Biochemist: The target is a bacterial addiction module antidote protein of the HigA family: MWRTTMVTKTNAYPDVAIHPGEYLTEEIEARGISQKELARRMGRPLNAINEIINGKKSITAETALQLEEVMPEIPARFWLNLETDYQLTRALINKSTKAA

The starting nanobody, numbered sequentially along its chain, is: QLQLVETGGGLVKPGGSLRLSCVVSGFSVYRRPMAWVRQAPGKELEWVSSIIAVAGATYYEDSVKGRFTISTDNAKNTLYLQMSSLKPEDTAVYYCARVKGLLGGPGARYDHWGQGTQVTVSS

Folding the sequences together gives this model.
Amino acid sequence: MWRTTMVTKTNAYPDVAIHPGEYLTEEIEARGISQKELARRMGRPLNAINEIINGKKSITAETALQLEEVMPEIPARFWLNLETDYQLTRALINKSTKAA
Amino acid sequence: QLQLVETGGGLVKPGGSLRLSCVVSGFSVYRRPMAWVRQAPGKELEWVSSIIAVAGATYYEDSVKGRFTISTDNAKNTLYLQMSSLKPEDTAVYYCARVKGLLGGPGARYDHWGQGTQVTVSS
């Protein structure tokens, strides 16, 4: 069973939940492509990409595979690992806040 | 605010080993993509290795694959570069840097740098 208490006792930096959309935003900016162009390359509606980037939607396995097609240097599993970290971190923060 | 401090450089004979450390404050090395970049005397900056620890991803420049290992210690917020089978051409100042975007590598951008640590591989 995965337990959070062993992981959250670390240094001076607060636990922060970073949505995969923030990583995606930084990557497309580094590549010089817009959300519209990314959506076009993925074959997805701009709105769907915008919701992911703004943290309103999770990255699914299907989306991760589409991202890998457009950016092959970044495996689909990378995006799913970021999503997992986000969901777990957010849940841990909520648990700590409610338990206090 | 943000600080990256490299240590562990030194003089070593060919075939030797060194471990470089980069102690980071102000952000998480686990969640932010990080890299080692080096500069040999009179040469341009050369990307060595990068890690996105939260994603379990590591990347290496071809000439160091199999000899260097990048890693992090999240509890100490520290980035490492374990260097083995060192060669004279590995002589350089080694910098710890935070990647802008996700991927280090040739042409990547870095928005924060340490001061560097000297590695000298010589008989």
């Amino acid at each position: 069973m995965w337990r959070t208490t062993m992981v959250t006792k670390t240094n001076a930096y607060p636990d922060v939940a970073i949505h995969p959309g923030e990583y995606l935003t930084e990557e497309i900016e580094a590549r010089g492509i817009s959300q519209k162009e990314l959506a076009r390359r993925m074959g997805r509606p701009l709105n769907a990409i915008n919701e992911i980037i703004n943290g309103k939607k999770s990255i699914t396995a299907e989306t991760a595979l589409q991202l890998e097609e457009v950016m092959p240097e970044i495996p689909a599993r990378f995006w799913l690992n970021l999503e997992t970290d986000y969901q777990l971190t957010r849940a841990l923060i909520n648990k700590s806040t409610k338990a206090a | 605010q943000l600080q990256l401090v490299e240590t562990g450089g030194g003089l070593v004979k060919p075939g030797g080993s060194l471990r470089l450390s980069c102690v980071v404050s102000g952000f998480s090395v686990y969640r932010r993509p990080m890299a080692w970049v080096r500069q040999a005397p009179g040469k341009e900056l050369e990307w060595v290795s990068s890690i996105i620890a939260v994603a379990g991803a590591t990347y290496y420049e071809d000439s160091v694959k199999g000899r260097f290992t990048i890693s992090t210690d999240n509890a100490k917020n520290t980035l490492y570069l374990q260097m083995s089978s060192l060669k004279p051409e590995d002589t350089a100042v080694y910098y710890c840097a935070r990647v802008k975007g996700l991927l280090g590598g040739p042409g990547a951008r870095y928005d924060h740098w340490g001061q560097g640590t000297q590695v000298t591989v010589s008989s």

Structural biologist: All the structures and binding effects here are computed, not measured.

Biochemist: Take Tyr30Ile/Arg31Trp/Arg32Ile, in the binder's CDR1. Tyr30 grazes target Asp85, and Arg32 forms a salt bridge with target Glu26. Arg31 lies against the target's Ile18, pairs with Asp85, hydrogen-bonds to Thr89 and makes a backbone hydrogen bond with Tyr23. Do these mutations favour binding or disfavour it?

Structural biologist: They strongly disfavour it in the prediction. No reliable pose emerges. Replacing two positive charges with hydrophobic groups may suit this acidic surface poorly, but the three effects can't be separated.

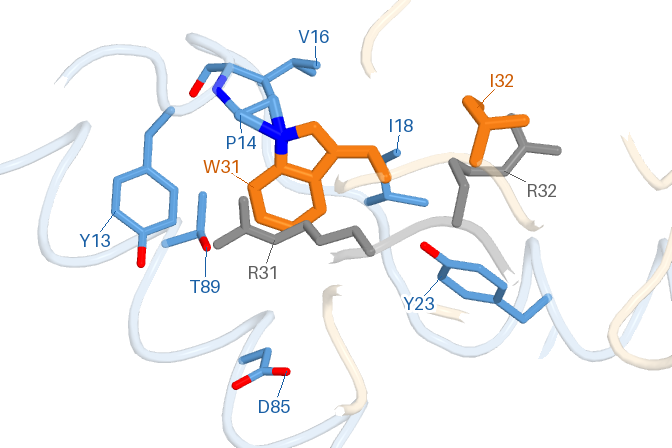
Arg31Trp/Arg32Ile near target Ile18, Tyr23 and Asp85, with old side chains gray, new ones orange and target residues blue. In every panel, a dashed line is a polar contact in that particular model; a bond that most other predictions lack is treated as absent in the text.

Biochemist: Arg31Lys/Ile52Val/Ala55Tyr keeps the charge facing target Asp85. In CDR2, Ile52 has no steady contact, while Ala55 touches target Phe78 and makes a backbone hydrogen bond with Asn81. How's binding affected?

Structural biologist: Very negatively, by the computation, and the binder's placement is uncertain. A positive charge at position 31 apparently isn't enough to sustain this combination.

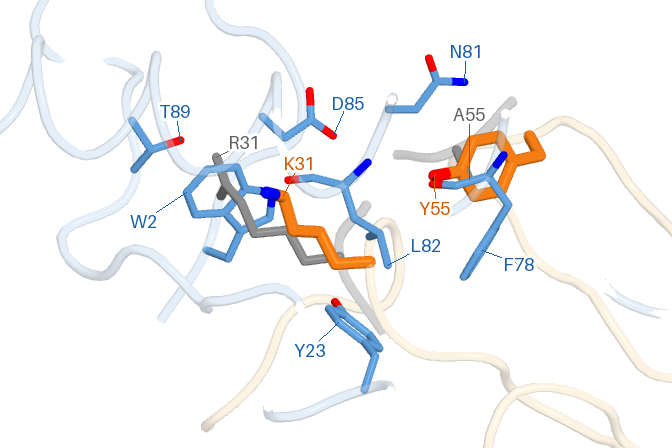
Arg31Lys/Ala55Tyr with target Tyr23, Phe78, Asn81 and Asp85.

Biochemist: Arg31Met/Leu102Tyr changes that arginine along with CDR3's Leu102, which nestles against target Tyr23, Ile74 and Trp79 and has a backbone hydrogen bond with Glu27. Can this mutant out-bind the parent sequence?

Structural biologist: No, it's predicted to fall far short. Without a dependable pose, I can't tell whether the lost charge or the larger ring matters more.

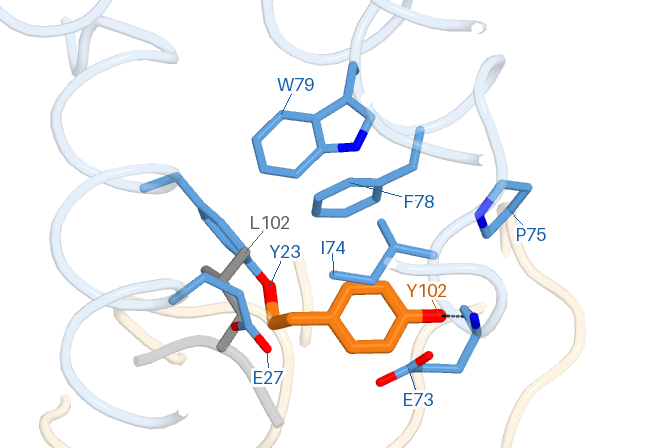
Leu102Tyr among target Tyr23, Glu27, Ile74 and Trp79.

Biochemist: Ala55Phe/Leu103Phe replaces the alanine on target Phe78 and a CDR3 leucine on target Glu73 and Ile74. Assuming it were built, would it beat the parent sequence at binding?

Structural biologist: Probably not; it's expected to fall short. The complex is poorly defined. A ring may crowd the spot where alanine's methyl fits, though neither mutation is isolated here.

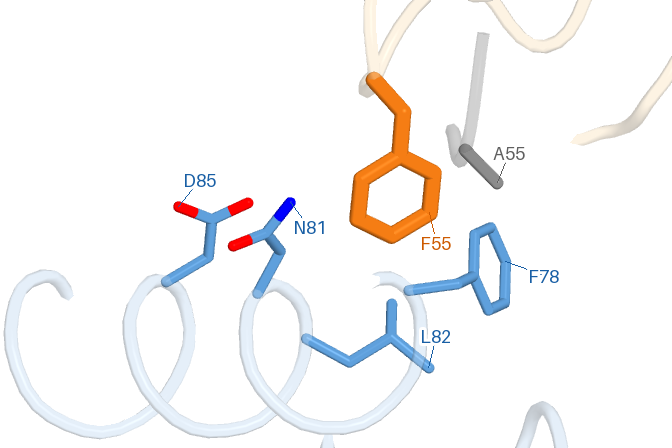
Ala55Phe beside target Phe78, Asn81 and Leu82.

Biochemist: Arg31Ser/Arg32Trp/Arg109Asn removes the salt bridges to target Asp85 and Glu26, plus a CDR3 arginine that skims target Glu29 and Ala30. Should I expect it to leave binding intact, or change it?

Structural biologist: Expect a large change for the worse. No clear binding mode appears. Shedding three positive charges plausibly reduces attraction to the target's carboxylates.

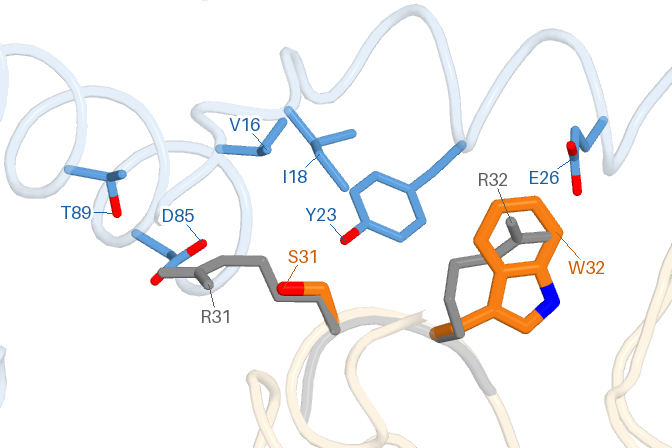
Arg31Ser/Arg32Trp laid onto the parent's pose, near target Glu26, Asp85 and Thr89.

Biochemist: Binder Gly26 makes a backbone hydrogen bond with target Tyr13. Gly26Met/Arg31Trp/Leu102Lys changes it together with the residues on target Asp85 and Trp79. Does that favour binding or disfavour it?

Structural biologist: It disfavours it, as modelled. Glycine allows backbone shapes that methionine resists, which could contribute, but there's no trustworthy structure to check.

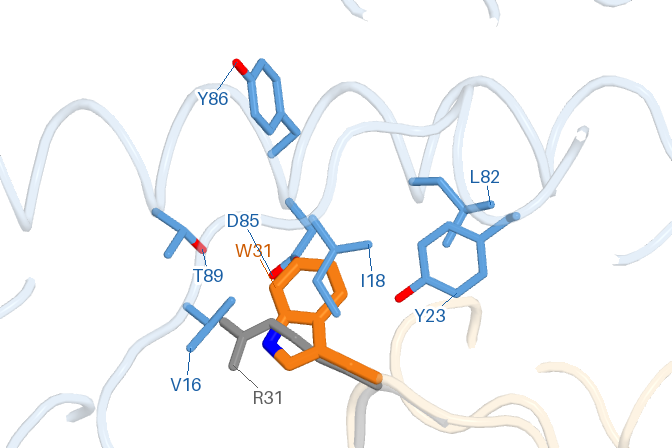
Arg31Trp laid onto the parent's pose, near target Ile18, Tyr23 and Asp85.

Biochemist: How's binding affected by Arg31Trp alone, which gives up the arginine's links to target Asp85 and Thr89?

Structural biologist: Negatively, with a large predicted loss and no settled pose. This mutation is enough to do the damage. I infer that a broad, rigid indole fits poorly into the partly polar site by target Ile18 and Asp85.

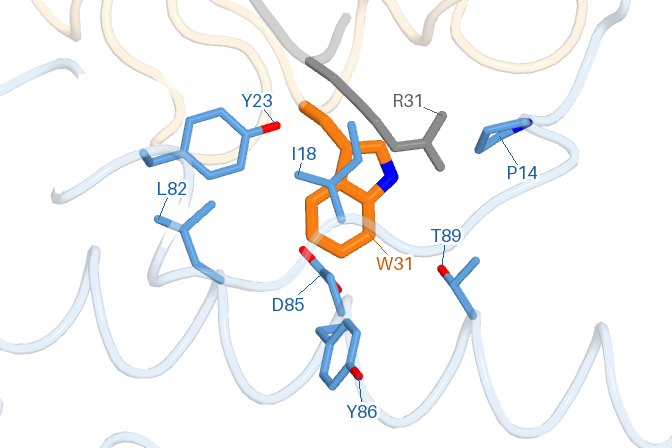
Arg31Trp with target Ile18, Tyr23, Asp85 and Thr89.

Biochemist: Gly26Phe/Arg31Val/Gly101Tyr alters the contacts with target Tyr13 and Asp85, and a CDR3 glycine lightly touching target Glu26, Glu27 and Ala30. Can it out-bind the parent sequence?

Structural biologist: No, its computed binding falls far short. Its position is unresolved, so I can only suggest that two rings replacing glycines strain the loops, or that valine lacks the reach and polarity for its site.

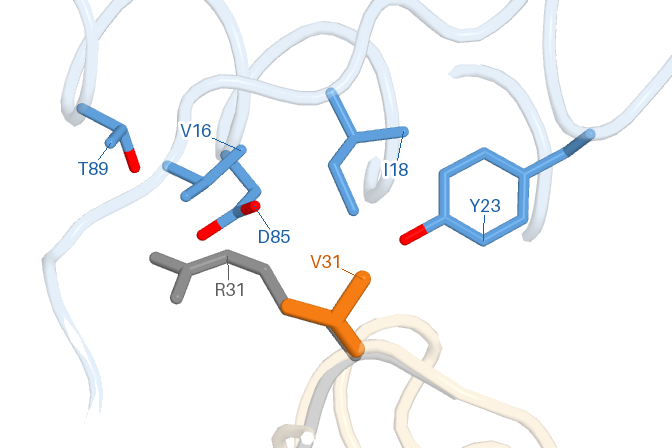
Arg31Val laid onto the parent's pose, near target Ile18, Asp85 and Thr89.

Biochemist: Gly26Tyr/Arg31Met/Leu102Tyr swaps the residues that meet target Tyr13, Asp85 and Trp79, respectively. If it were built, would it beat the parent sequence?

Structural biologist: Probably not; it's predicted to bind far more weakly, again without a convincing pose. Adding tyrosine at binder position 26 doesn't rescue Arg31Met/Leu102Tyr.

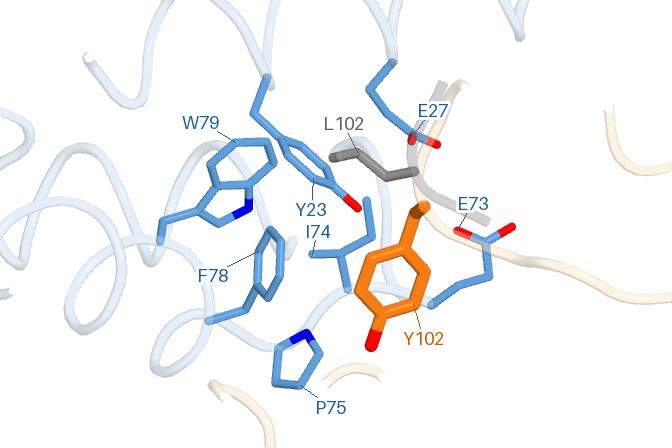
Leu102Tyr near target Tyr23, Ile74, Phe78 and Trp79.

Biochemist: Arg31His/Ile52Phe replaces the arginine paired with target Asp85 and the isoleucine that has no steady partner. Should I expect binding to stay intact, or change?

Structural biologist: Expect it to change for the better, so this becomes the parent sequence. His31 keeps the contact with target Ile18 and the backbone bond with Tyr23, though not the links to Asp85 and Thr89. Phe52 reaches target Tyr23, Phe78 and Leu82. As the pose shifts, binder Tyr30 gains a hydrogen bond to Asp85 and binder Gly26 loses its bond to Tyr13. Covering that hydrophobic patch may outweigh the lost salt bridge, but the credit belongs to the pair.

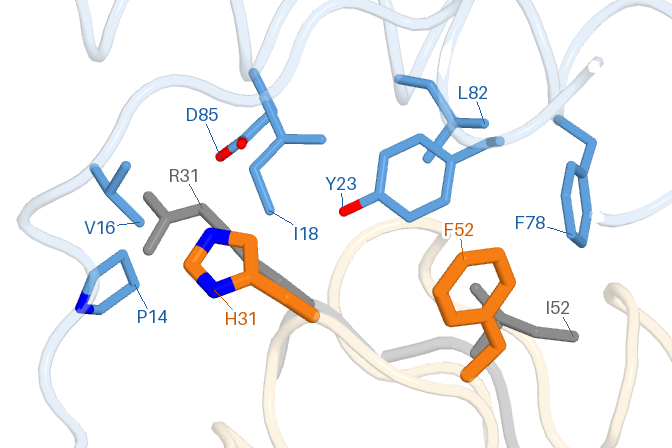
Arg31His/Ile52Phe with target Ile18, Tyr23, Phe78 and Leu82.

Biochemist: Binder Tyr30 now bonds to target Asp85, while Lys100 and Gly101 only brush the target helix around Ala30. Does Tyr30Trp/Lys100Gln/Gly101Asn favour binding or disfavour it?

Structural biologist: The prediction disfavours it. In a shifted pose, Trp30 still hydrogen-bonds to Asp85 but no longer packs against it, and Gln100 and Asn101 make only glancing contacts. Looser packing or the lost positive charge could be responsible.

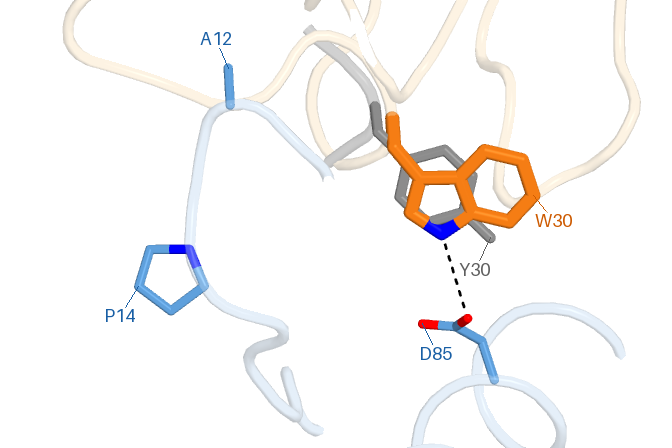
Tyr30Trp near target Ala12, Pro14 and Asp85.

Biochemist: CDR2's Val54 rests against target Tyr23, Leu82 and Asp85. How's binding affected by Val54Thr?

Structural biologist: It isn't, really, in the calculation, so valine stays. The pose moves, and Thr54 keeps Leu82 and Asp85 but loses Tyr23. Threonine has nearly valine's shape, and this partly polar spot seems to tolerate its hydroxyl.

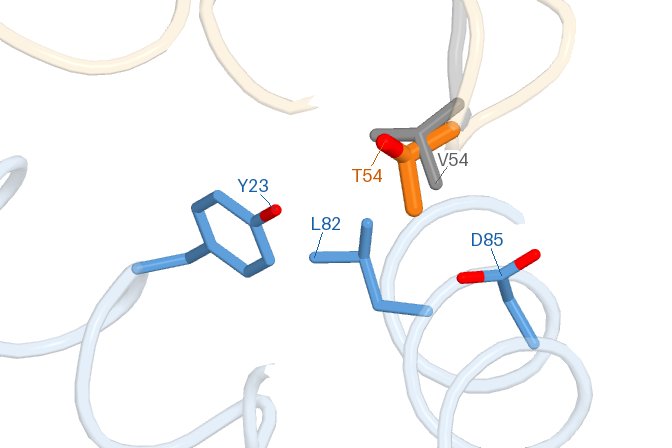
Val54Thr beside target Tyr23, Leu82 and Asp85.

Biochemist: Binder Ala55 still sits on target Phe78, with its backbone bond to Asn81. Can the Ala55Thr mutant out-bind the parent sequence?

Structural biologist: No, it falls short in the prediction. The binder shifts, and Thr55 touches target Leu82 in place of both earlier partners. A branched side chain probably prevents the close approach that alanine allows.

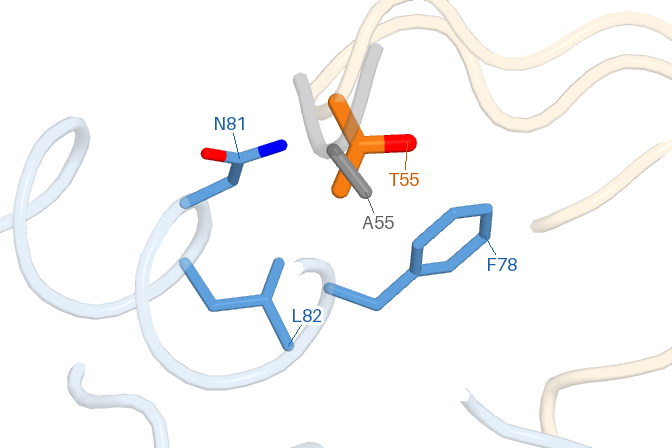
Ala55Thr with target Phe78, Asn81 and Leu82.

Biochemist: Leu103Phe, now on its own, replaces the leucine against target Glu73 and Ile74. Assuming it were built, would it beat the parent sequence at binding?

Structural biologist: Most likely, yes, going by the prediction, and it's carried forward. The pose adjusts, with Phe103 lying against Glu73 alone. The broader ring may seat the loop better, but the contacts don't explain the gain.

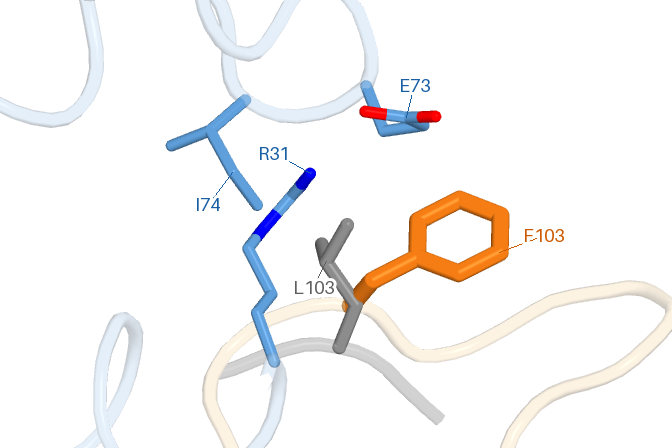
Leu103Phe near the target's Arg31, Glu73 and Ile74.

Biochemist: His31Arg restores the binder's arginine, where histidine touches target Ile18 and has the backbone bond with Tyr23. Should I expect it to leave binding intact, or change it?

Structural biologist: Change it, much for the worse, as computed. The arginine regains target Asp85 and Thr89, keeps the Tyr23 bond, touches Pro14 and bonds to Val16's backbone. Binder Tyr59 also meets target Phe78, but the Ile18 packing and binder Tyr30's bond to Asp85 disappear. Perhaps arginine and the binder's Phe52, both next to target Tyr23, can't settle well together. A restored salt bridge doesn't guarantee a gain.

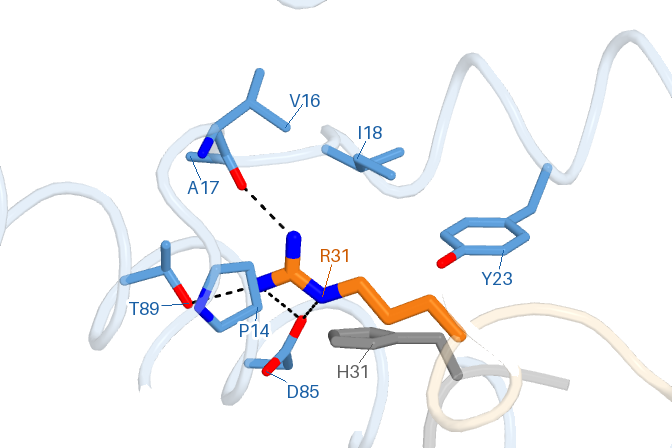
His31Arg with target Pro14, Val16, Ile18, Asp85 and Thr89.

Biochemist: His31Arg/Phe52Leu/Leu102Arg replaces that same histidine, the ring on target Tyr23, Phe78 and Leu82, and the leucine on target Tyr23, Glu27, Ile74 and Trp79. Does it favour binding or disfavour it?

Structural biologist: It favours predicted binding and becomes the parent sequence. Binder Arg31 now pairs with both Asp15 and Asp85 of the target, touches Ile18 and bonds with Tyr23 and Thr89. Leu52 covers target Tyr23 and Phe78. Arg102 keeps the backbone bond with target Glu27 and lies against Ala30 and the target's own Arg31, despite the like charge.

In the shifted pose, binder Lys100 gains a salt bridge to target Glu26, and binder Tyr59 bonds to the backbone of target Glu73. The binder's Tyr30, Val54 and Phe103 lose their links to target Asp85, Leu82 and Glu73, respectively. The smaller leucine may allow better charge pairing, though all three mutations arrive together.

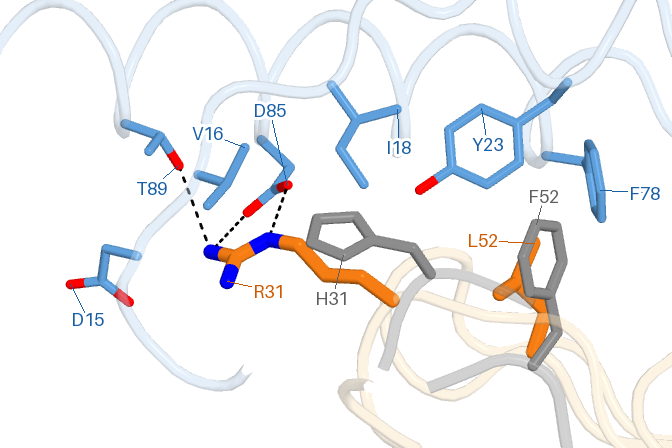
His31Arg/Phe52Leu with target Asp15, Tyr23, Phe78 and Asp85.

Biochemist: With binder Leu52 on target Tyr23 and Phe78, how's binding affected by going back through Leu52Phe?

Structural biologist: Negatively, according to the model. Phe52 keeps both partners and adds target Leu82, but the pose moves. This isolates a preference for leucine in this background, and fits the idea that the ring sits poorly with the binder's Arg31.

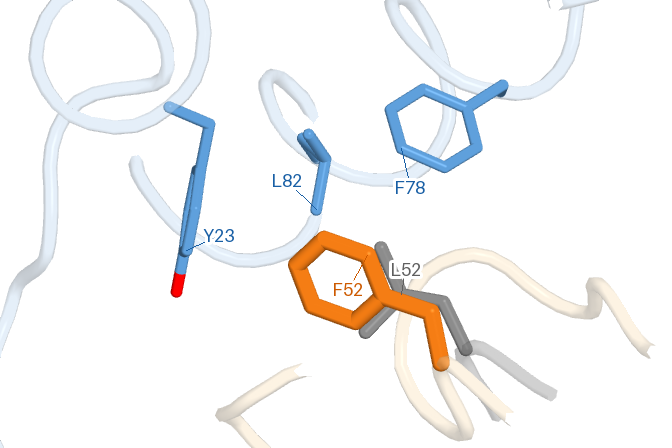
Leu52Phe against target Tyr23, Phe78 and Leu82.

Biochemist: Leu52Phe/Val54Leu/Phe103Leu repeats that swap. It also replaces Val54, on target Asp85, and Phe103, which now touches target Phe78 and makes a backbone bond with Glu27. Can it out-bind the parent sequence?

Structural biologist: No, it's predicted to fall short. The binder repositions, Phe52 and Leu54 both add target Leu82, and Leu103 keeps Phe78 but loses the Glu27 bond. Leu52Phe might account for the decline by itself, so I can't judge the other two.

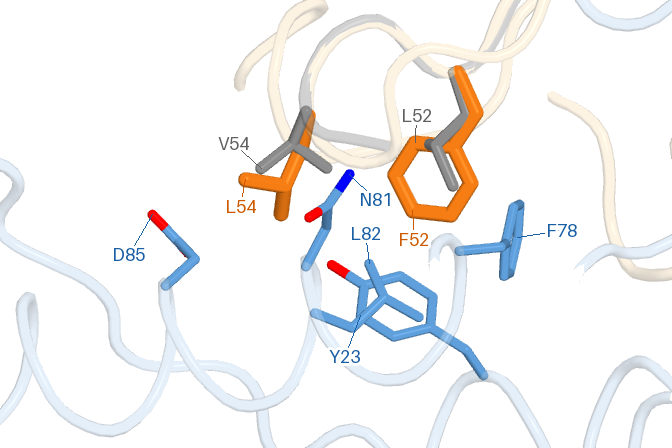
Leu52Phe/Val54Leu near target Tyr23, Phe78, Leu82 and Asp85, with the old binder laid onto the new pose.

Biochemist: Which design comes out best overall?

Structural biologist: The one carrying Ile52Leu/Leu102Arg/Leu103Phe relative to the start. It has a confidently modelled interface and is predicted to bind far better than the starting nanobody: QLQLVETGGGLVKPGGSLRLSCVVSGFSVYRRPMAWVRQAPGKELEWVSSILAVAGATYYEDSVKGRFTISTDNAKNTLYLQMSSLKPEDTAVYYCARVKGRFGGPGARYDHWGQGTQVTVSS

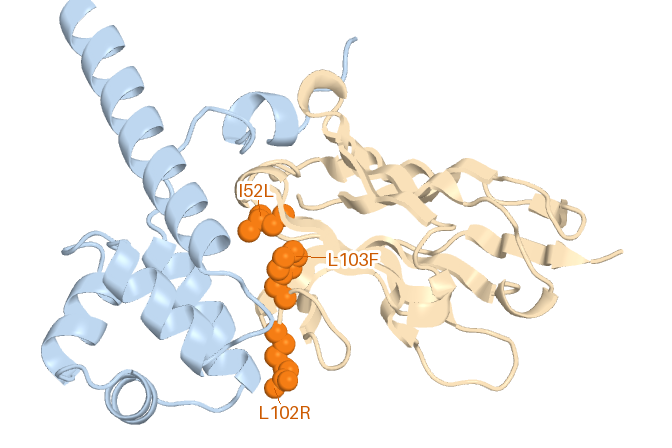
The whole final complex, with the target pale blue, the binder pale orange and side chains that differ from the start as orange spheres.

Biochemist: So what does this target want from a binder?

Structural biologist: The predictions favour hydrophobic contact with target Tyr23 and Phe78, flanked by positive charges that meet its carboxylates. The binder's Leu52, Ala55, Ala57 and Phe103 gather around Phe78, while its Arg31 reaches target Asp15 and Asp85 and its Lys100 reaches Glu26. Backbone hydrogen bonds tie binder Arg102 and Phe103 to target Glu27, and binder Gly26 to target Tyr13.

On the binder, they favour a small residue at 55 and phenylalanine over leucine at 103, and they accept valine or threonine at 54. Positions 31 and 52 are best chosen together: histidine suits phenylalanine, while arginine does better with leucine. They argue against tryptophan at 31, threonine at 55, and stripping several positive charges from the loops at once.